# A three-helix minibinder against a ferritin-like protein

The starting design is a 79-residue minibinder that rests three helices on a largely helical surface of its target, a ferritin-like domain-containing protein from a Candidatus Fermentithermobacillaceae bacterium.

Target sequence: MDYTFNEYVEGIRRAIEDECSTSAFYRRLAAMVPGTLCGDIFARAAADEYRHAQMLAALLSHPTPYRTAEASSAAMAICPEDIMRAIDGEFGAICEYAELAAMAPTPRARSVLLSILGDEYGHVRMFILLQETGLCGK

Starting design: MEEVVKLLVQLYKNDPVDYKEIKSSVEEVLYFFSKNGGKEGERKVHKKMYKRFKEKLKKDLEEAKKILPSSHFRRRRDE

Predicted structure:
């Protein structure tokens, strides 16, 4: 096992943790605005992030950890700072998955990583729509 | 405005990010990492990606306005 393969495995482990944490974060945001289009968007993104953790864990033949989101009270709005945090996190994920795909040991692993990157791109597109239109506010 | 936003949400949900856009984004990220490295390269990519998405969003909103009758962009109680 060389240094590149070790870096890849540690990157996948970090990505699994990040996906689980982000899934919990998006579930918390969704719970702040239940029954709204904004809430539905974050709930779907949370499910996507957990599914990504499952896909990444499968690359390592490991069970997927699960994190329960902290309970939160409905707030009728998500503040722009939280939406911006989500956007920045998704951009960071895109960068990380591009790097991991370049290190992927097989074409199958690379394909999985690029598929996840594509989902993160879709999340960014949706979250920027929310941020610029104020759909989650007021 | 809310109707236009809802239309865009539906269009985005039903229009998966195509391979051409994904490929372009991946190539851009890898290029900036090779030239700038680390956190600085990420920051430059984030700025460019946000600007690109925002410009695309403006265009999509204008196109959505053309699809919806102009009465939909006015208040519900227009007379």
């Amino acid at each position: 096992m060389d240094y590149t393969f070790n870096e890849y495995v540690e990157g996948i482990r970090r990505a699994i943790e990040d996906e689980c944490s982000t899934s919990a974060f998006y579930r918390r945001l969704a719970a702040m605005v239940p029954g709204t289009l904004c809430g539905d968007i974050f709930a779907r993104a949370a499910a996507d992030e957990y599914r990504h953790a499952q896909m990444l864990a499968a690359l390592l033949s490991h069970p997927t950890p699960y994190r329960t989101a902290e309970a939160s009270s409905a707030a009728m709005a998500i503040c722009p700072e939280d939406i911006m945090r989500a956007i920045d996190g998704e951009f960071g994920a895109i960068c990380e998955y591009a790097e991991l795909a370049a290190m992927a040991p097989t074409p199958r692993a690379r394909s999985v990583l690029l598929s996840i990157l594509g989902d993160e791109y879709g999340h960014v597109r949706m979250f920027i729509l929310l941020q610029e239109t104020g759909l989650c506010g007021k | 405005m809310e109707e236009v936003v809802k239309l865009l949400v539906q269009l985005y949900k039903n229009d998966p990010v195509d391979y051409k856009e994904i490929k372009s984004s991946v190539e851009e990220v890898l290029y900036f990492f090779s030239k700038n490295g680390g956190k600085e390269g990420e920051r430059k990519v984030h700025k460019k990606m946000y600007k690109r998405f925002k410009e695309k969003l403006k265009k999509d909103l204008e196109e959505a306005k053309k699809i919806l009758p102009s009465s939909h962009f006015r208040r519900r109680r227009d007379e």

Binder helix 1 lies against target L37, I41, R125, M126 and L129. Helix 2 covers target C95, A98 and E99, while helix 3 reaches target F91, I128 and E132. All structures and binding changes here are computed by a model, and none is measured. Each trial mutates the template, meaning the best design so far.

## Helices 2 and 3 on the central face

What happens with V29->L and G38->R?

Result: The pair is predicted to be beneficial. Binder G38, in helix 3, has no steady contact, whereas arginine forms a salt bridge with target E99. In helix 2, leucine moves the contact at 29 from target C95 to A98. The charge pair is a plausible source of the gain, though neither mutation is tested alone. Both enter the template.

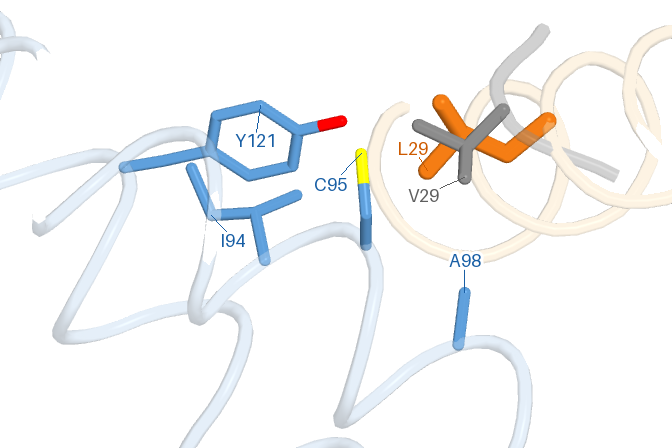
V29->L near target I94, C95, A98 and Y121, with the old side chain gray, the new one orange and target residues blue. Throughout, dashed lines are the polar contacts of just the one model drawn; the text follows the consensus of the predictions, so the two can differ.

How do Y12->V, V26->A, R38->S and F53->L fare?

Result: They are predicted to be strongly deleterious, and no reliable complex emerges. All four shrink a contacting side chain: Y12 on target R125 and M126, V26 on target A98, R38 on target E99, and F53 amid target F91, Y121, V124, R125 and I128. The combined loss of packing probably matters.

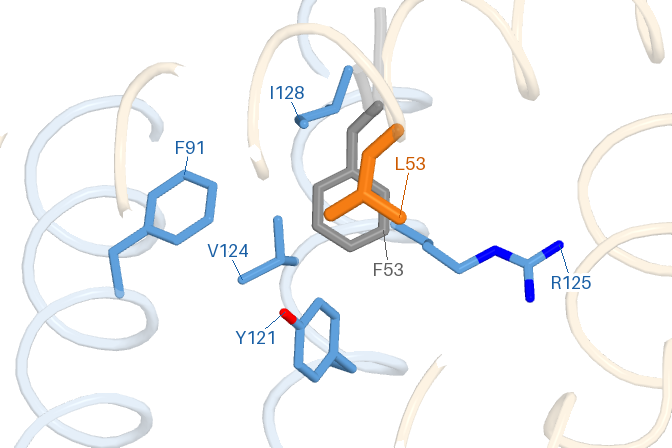
F53->L beside target F91, Y121, V124, R125 and I128.

What about F33->Y with F53->P?

Result: The prediction is strongly deleterious, with the binder's placement uncertain. Tyrosine adds a hydroxyl to the ring lying on target C95 and E99. Proline removes the central ring of helix 3 and may also distort that helix, making it the likelier cause.

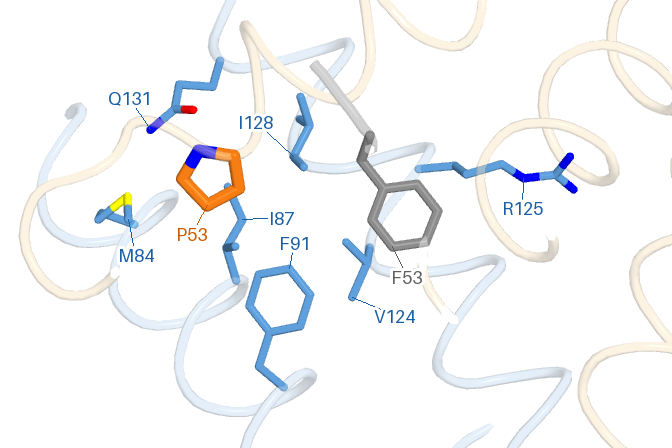
F53->P, overlaid on the template's pose, near target F91, V124 and I128.

## Helix 1 and the adjoining loop

What follows from Y12->A, P16->A, E42->K and V45->K?

Result: This set is predicted to be strongly deleterious and yields no dependable pose. Alanine strips away the ring covering target R125 and M126, while P16 only grazes target R125. The lysines put positive charge in helix 3, near target C95. Losing Y12 is a reasonable suspect, but it is not isolated.

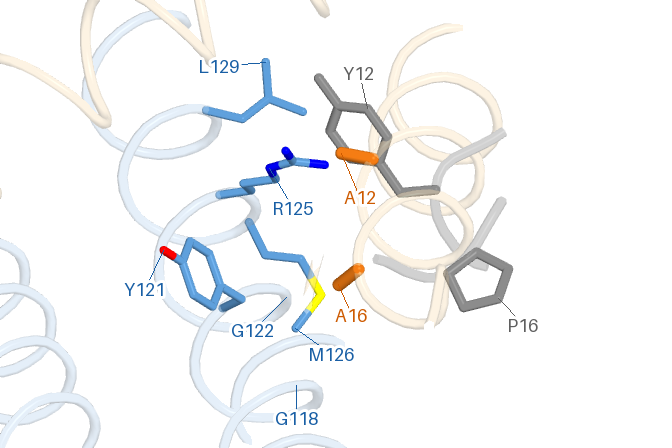
Y12->A and P16->A near target Y121, R125, M126 and L129.

How does the design respond to M1->I, V5->T, D15->V and V17->I?

Result: A strongly deleterious effect is predicted, without a settled complex. Binder M1 makes no steady contact, but V5 sits on target L129, T133 and L135, a mostly nonpolar patch that may suit threonine poorly. In the loop, D15 makes a backbone hydrogen bond to target R125 and V17 touches target Y121, so a changed loop shape could contribute.

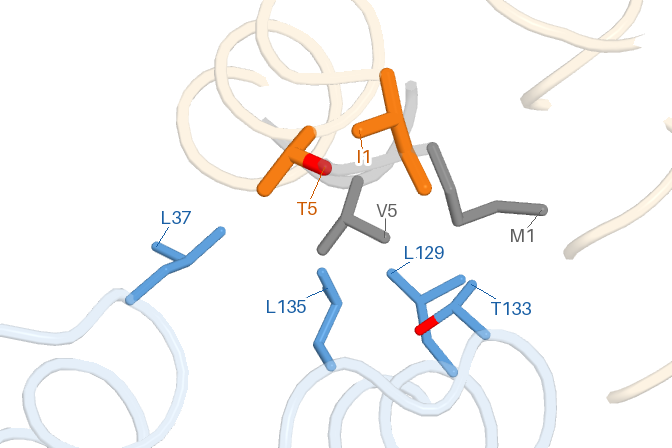
V5->T and M1->I near target L37, L129, T133 and L135.

## The surface around target F91 and E99

What do F33->G and R38->M do?

Result: Together they are predicted to be strongly deleterious, and the model cannot place the binder with confidence. Both template residues touch target E99. Glycine removes the ring and tends to loosen helices, while methionine cannot form the salt bridge.

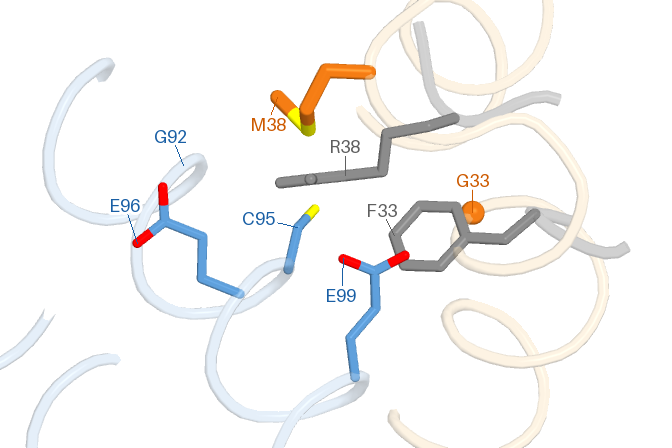
R38->M and F33->G, overlaid on the template's pose, near target C95, E96 and E99.

And M49->Y with K54->A?

Result: These too are predicted to be strongly deleterious, leaving no trustworthy pose. Flexible M49 fits against target F91 and Y121, where a rigid ring may crowd them. Alanine gives up the salt bridge between binder K54 and target E132.

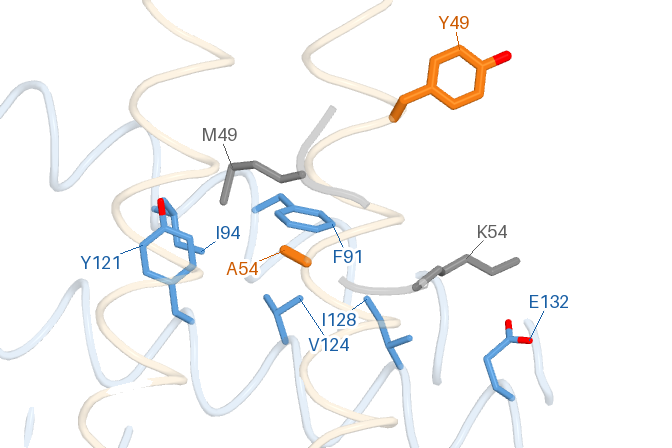
M49->Y and K54->A, overlaid on the template's pose, near target F91, Y121 and E132.

What is the effect of P16->S and L30->D?

Result: It is predicted to be strongly deleterious, with no clear binding arrangement. Binder L30 lies on target E99 and A102, so aspartate would probably bring like charges together. Serine may also relax the loop beside target R125.

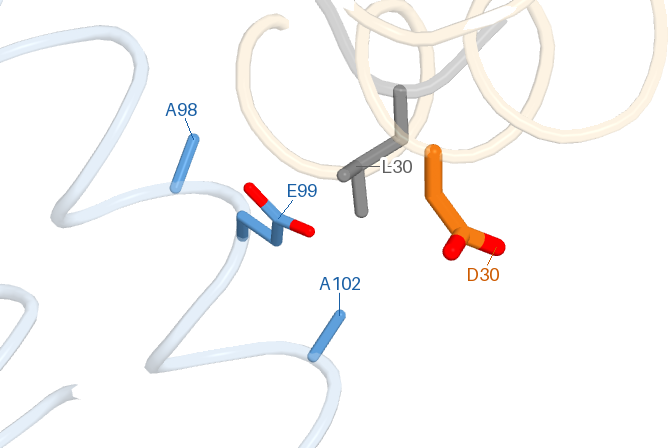
L30->D beside target A98, E99 and A102.

How do L29->Y and R38->F compare with the template?

Result: The pair is predicted to be strongly deleterious and gives no convincing complex. Tyrosine may be too large for leucine's place against target A98, and phenylalanine offers no charge to target E99.

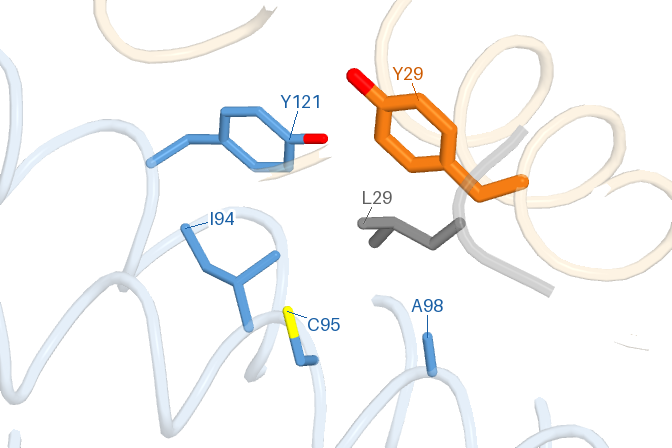
L29->Y near target I94, C95, A98 and Y121.

What comes of V17->P and H46->F?

Result: They are predicted to be strongly beneficial. Binder H46 touches target F91 and hydrogen-bonds to the backbone of target F91 and G92. Phenylalanine trades those bonds for wider nonpolar contact with target M84, I87 and F91. Proline keeps the contact with target Y121 and may stiffen the loop. Binder V9 and Y12 also gain contact with target L129. The credit cannot be divided, and both mutations are kept.

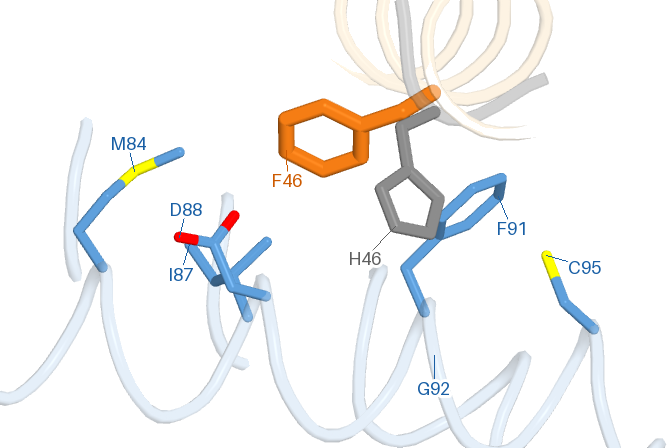
H46->F near target M84, I87, F91 and G92.

What happens with F33->M and F53->M?

Result: The prediction is strongly deleterious. Binder M33 keeps target E99 but loses C95, and M53 gains target F91 but loses Y121 and I128. Helix 1 also seems to shift, as binder V9 leaves target L37, I41 and L129. Methionine may fill the space at 53 less well than a flat ring.

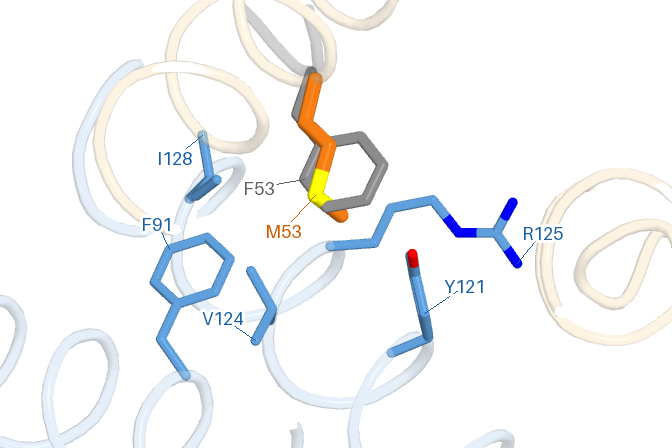
F53->M among target F91, Y121, V124, R125 and I128.

## The surface around target R125 and L129

How do V5->N and L8->F fare?

Result: They are predicted to be strongly deleterious, with the pose unresolved. Asparagine puts a polar group against target T133 and L135. Binder L8 only brushes target L129, but that need not mean there is room for a ring.

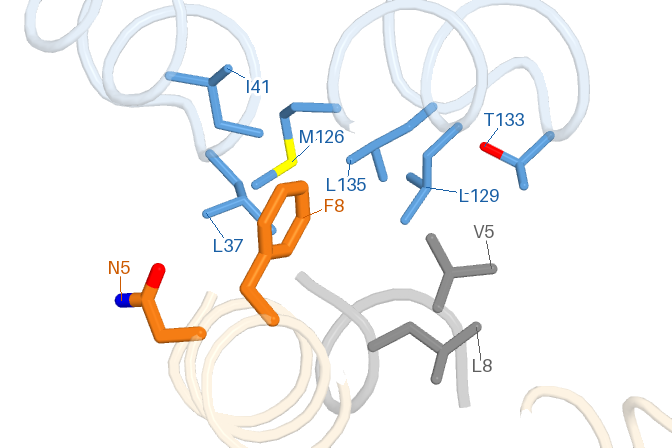
L8->F and V5->N, overlaid on the template's pose, near target L129, T133 and L135.

What about K6->Q, S25->G, F53->T and L57->A?

Result: This combination is predicted to be strongly deleterious, and no reliable placement is found. Binder K6 touches target L37, and S25 skims target Y121. The larger losses are probably in helix 3, where F53 and L57 together cover much of the target from Y121 to E132.

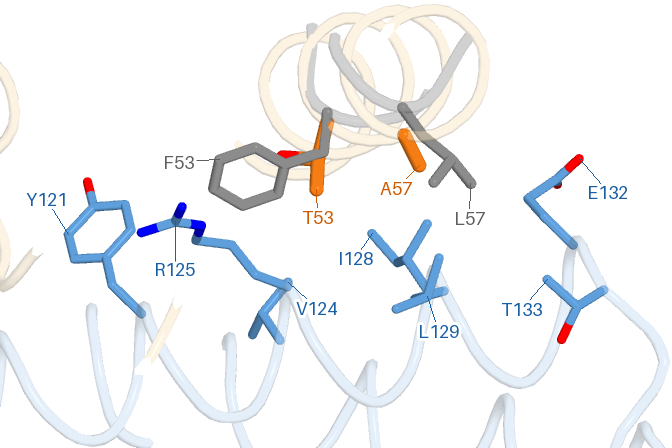
F53->T and L57->A near target Y121, R125, I128, L129 and E132.

What do Y12->F and I22->L do?

Result: Though chemically modest, they are predicted to be strongly deleterious, leaving the complex uncertain. Binder Y12 lies on target R125 and L129, and I22 on target L114 and G118. The hydrogen bond from Y12 to target R125 involves the backbone, so the contacts do not clearly explain the loss.

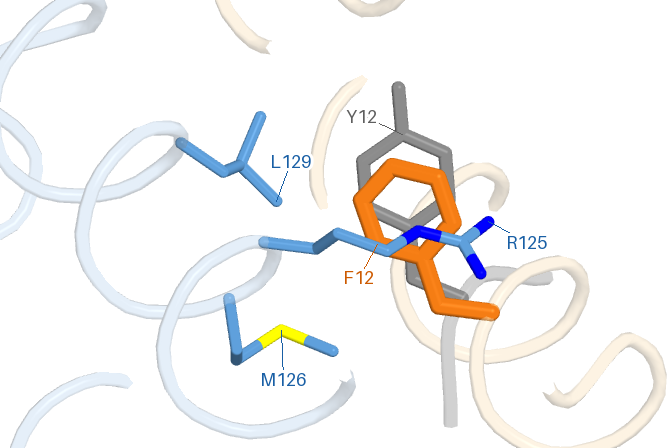
Y12->F beside target R125, M126 and L129.

What follows from K13->Y and D15->N?

Result: A beneficial effect is predicted. Binder K13 holds a positive charge near target R44. Tyrosine removes that likely repulsion and contacts both target R44 and M126. Asparagine preserves the backbone hydrogen bond to target R125, and binder S25 gains a hydrogen bond to target Y121. Both mutations join the template.

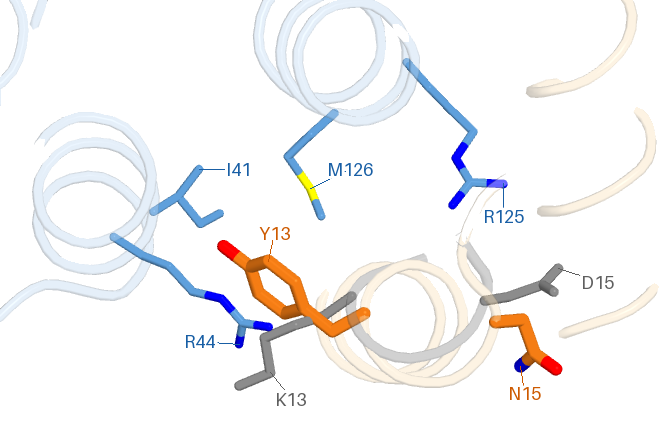
K13->Y and D15->N near target I41, R44, R125 and M126.

## The edges of the interface

How does the design respond to Q10->K, L29->V, E42->K and F46->K?

Result: The set is predicted to be beneficial. Binder K46 gives up target M84 and I87 but stays on F91, and it reaches target D88 with a salt bridge and a backbone hydrogen bond. Lysine's long stem and charged tip plausibly suit this boundary. Restored V29 touches target C95 and A98, K42 keeps target C95, and position 10 still has no steady contact. All four carry forward, including E42->K, which is therefore tolerated in this setting.

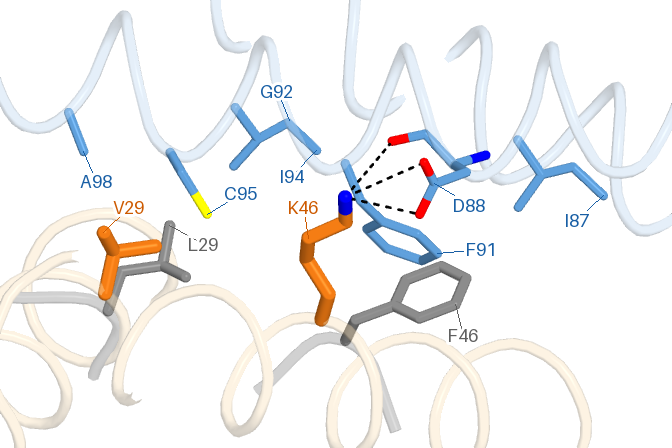
F46->K and L29->V near target D88, F91, C95 and A98.

What is the effect of Y13->W and E21->Q?

Result: It is predicted to be about neutral. Tryptophan adds target L37 and I41 to the contacts at 13, while glutamine retains the hydrogen bond to target Y121. The wider contact brings no evident gain, and the template stands.

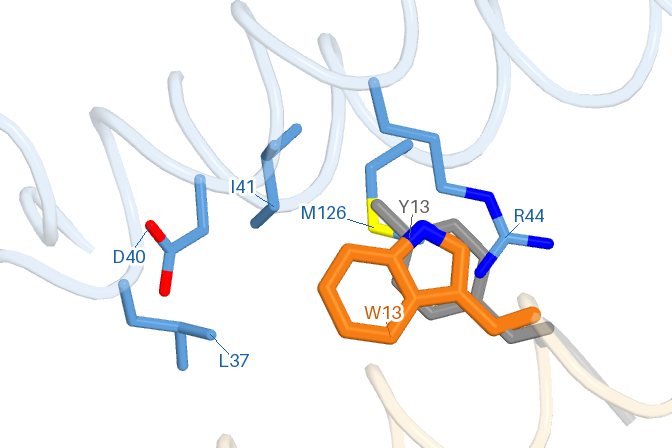
Y13->W near target L37, I41, R44 and M126.

What about Y13->F with V29->T?

Result: These are predicted to be deleterious. Binder F13 still touches target R44 and M126, and T29 still touches target C95 and A98, but V9 loses target L37, I41 and L129. Either the missing hydroxyl at 13 or the added one in a nonpolar spot at 29 could be responsible.

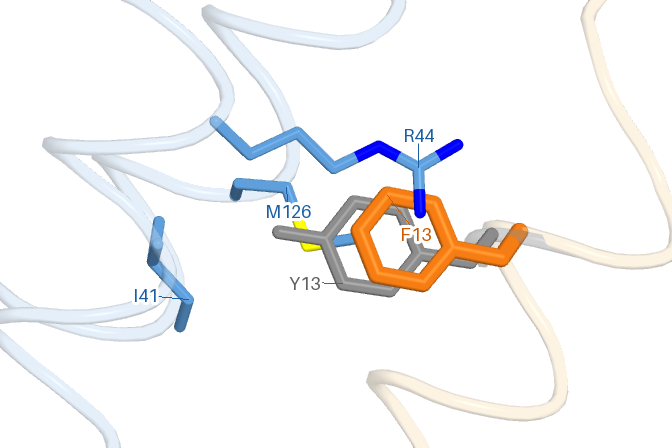
Y13->F beside target I41, R44 and M126.

What comes of M1->T, K6->L, L30->H and F33->Q?

Result: The group is predicted to be roughly neutral and is not adopted. Binder position 1 stays clear of the target, while L6 and H30 firm up marginal contacts with target L37 and A98, respectively. Glutamine at 33 loses target C95 but hydrogen-bonds to E99, suggesting that a ring is not essential there.

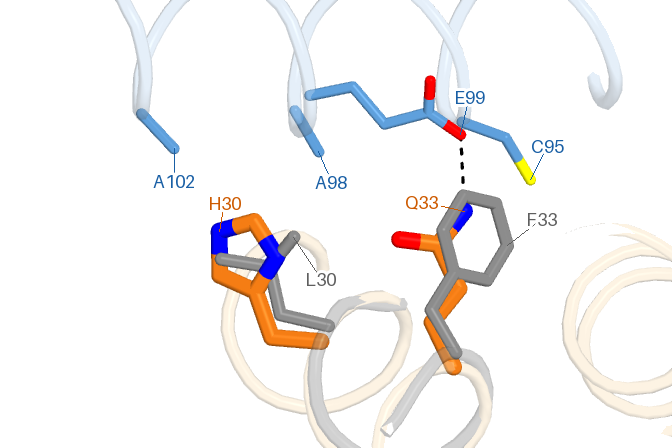
F33->Q and L30->H near target C95, A98, E99 and A102.

## The assembled interface

The best design is the template formed by Q10->K, L29->V, E42->K and F46->K. Relative to the start, it carries Q10->K, K13->Y, D15->N, V17->P, G38->R, E42->K and H46->K. It is predicted to bind far better, with a confidently modelled interface.

Final design: MEEVVKLLVKLYYNNPPDYKEIKSSVEEVLYFFSKNGRKEGKRKVKKKMYKRFKEKLKKDLEEAKKILPSSHFRRRRDE

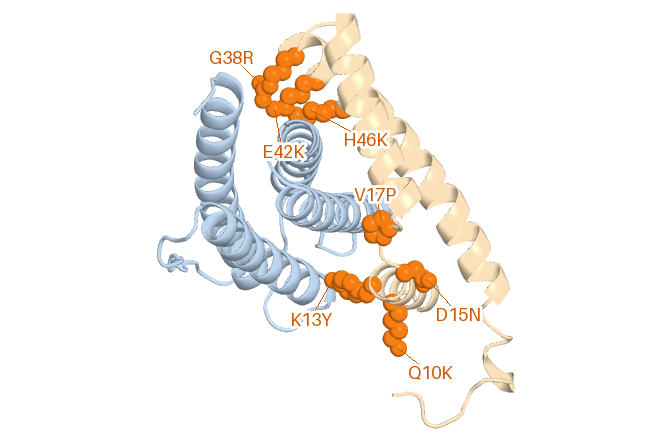
The final complex, with the target pale blue, the binder pale orange and side chains that differ from the start as orange spheres.

The predictions favor a nonpolar center with complementary charges around it, although mutations are always tested in groups and individual roles remain inferences. The center uses binder F53 among target F91, Y121, V124 and I128, flanked by M49, Y50 and L57, with Y12 over target R125 and M126. Every variant replacing F53 or Y12 fares much worse. Aliphatic residues suit binder positions 5, 9 and 29, and proline suits 17.

At the edges, the predictions favor binder R38, K46 and K54 facing target E99, D88 and E132, and tyrosine or tryptophan at 13 beside target R44. They argue against shrinking the central rings, putting polar groups at 5 or 29, forcing rings into 8, 29 or 49, and placing like charges near target R44 or E99.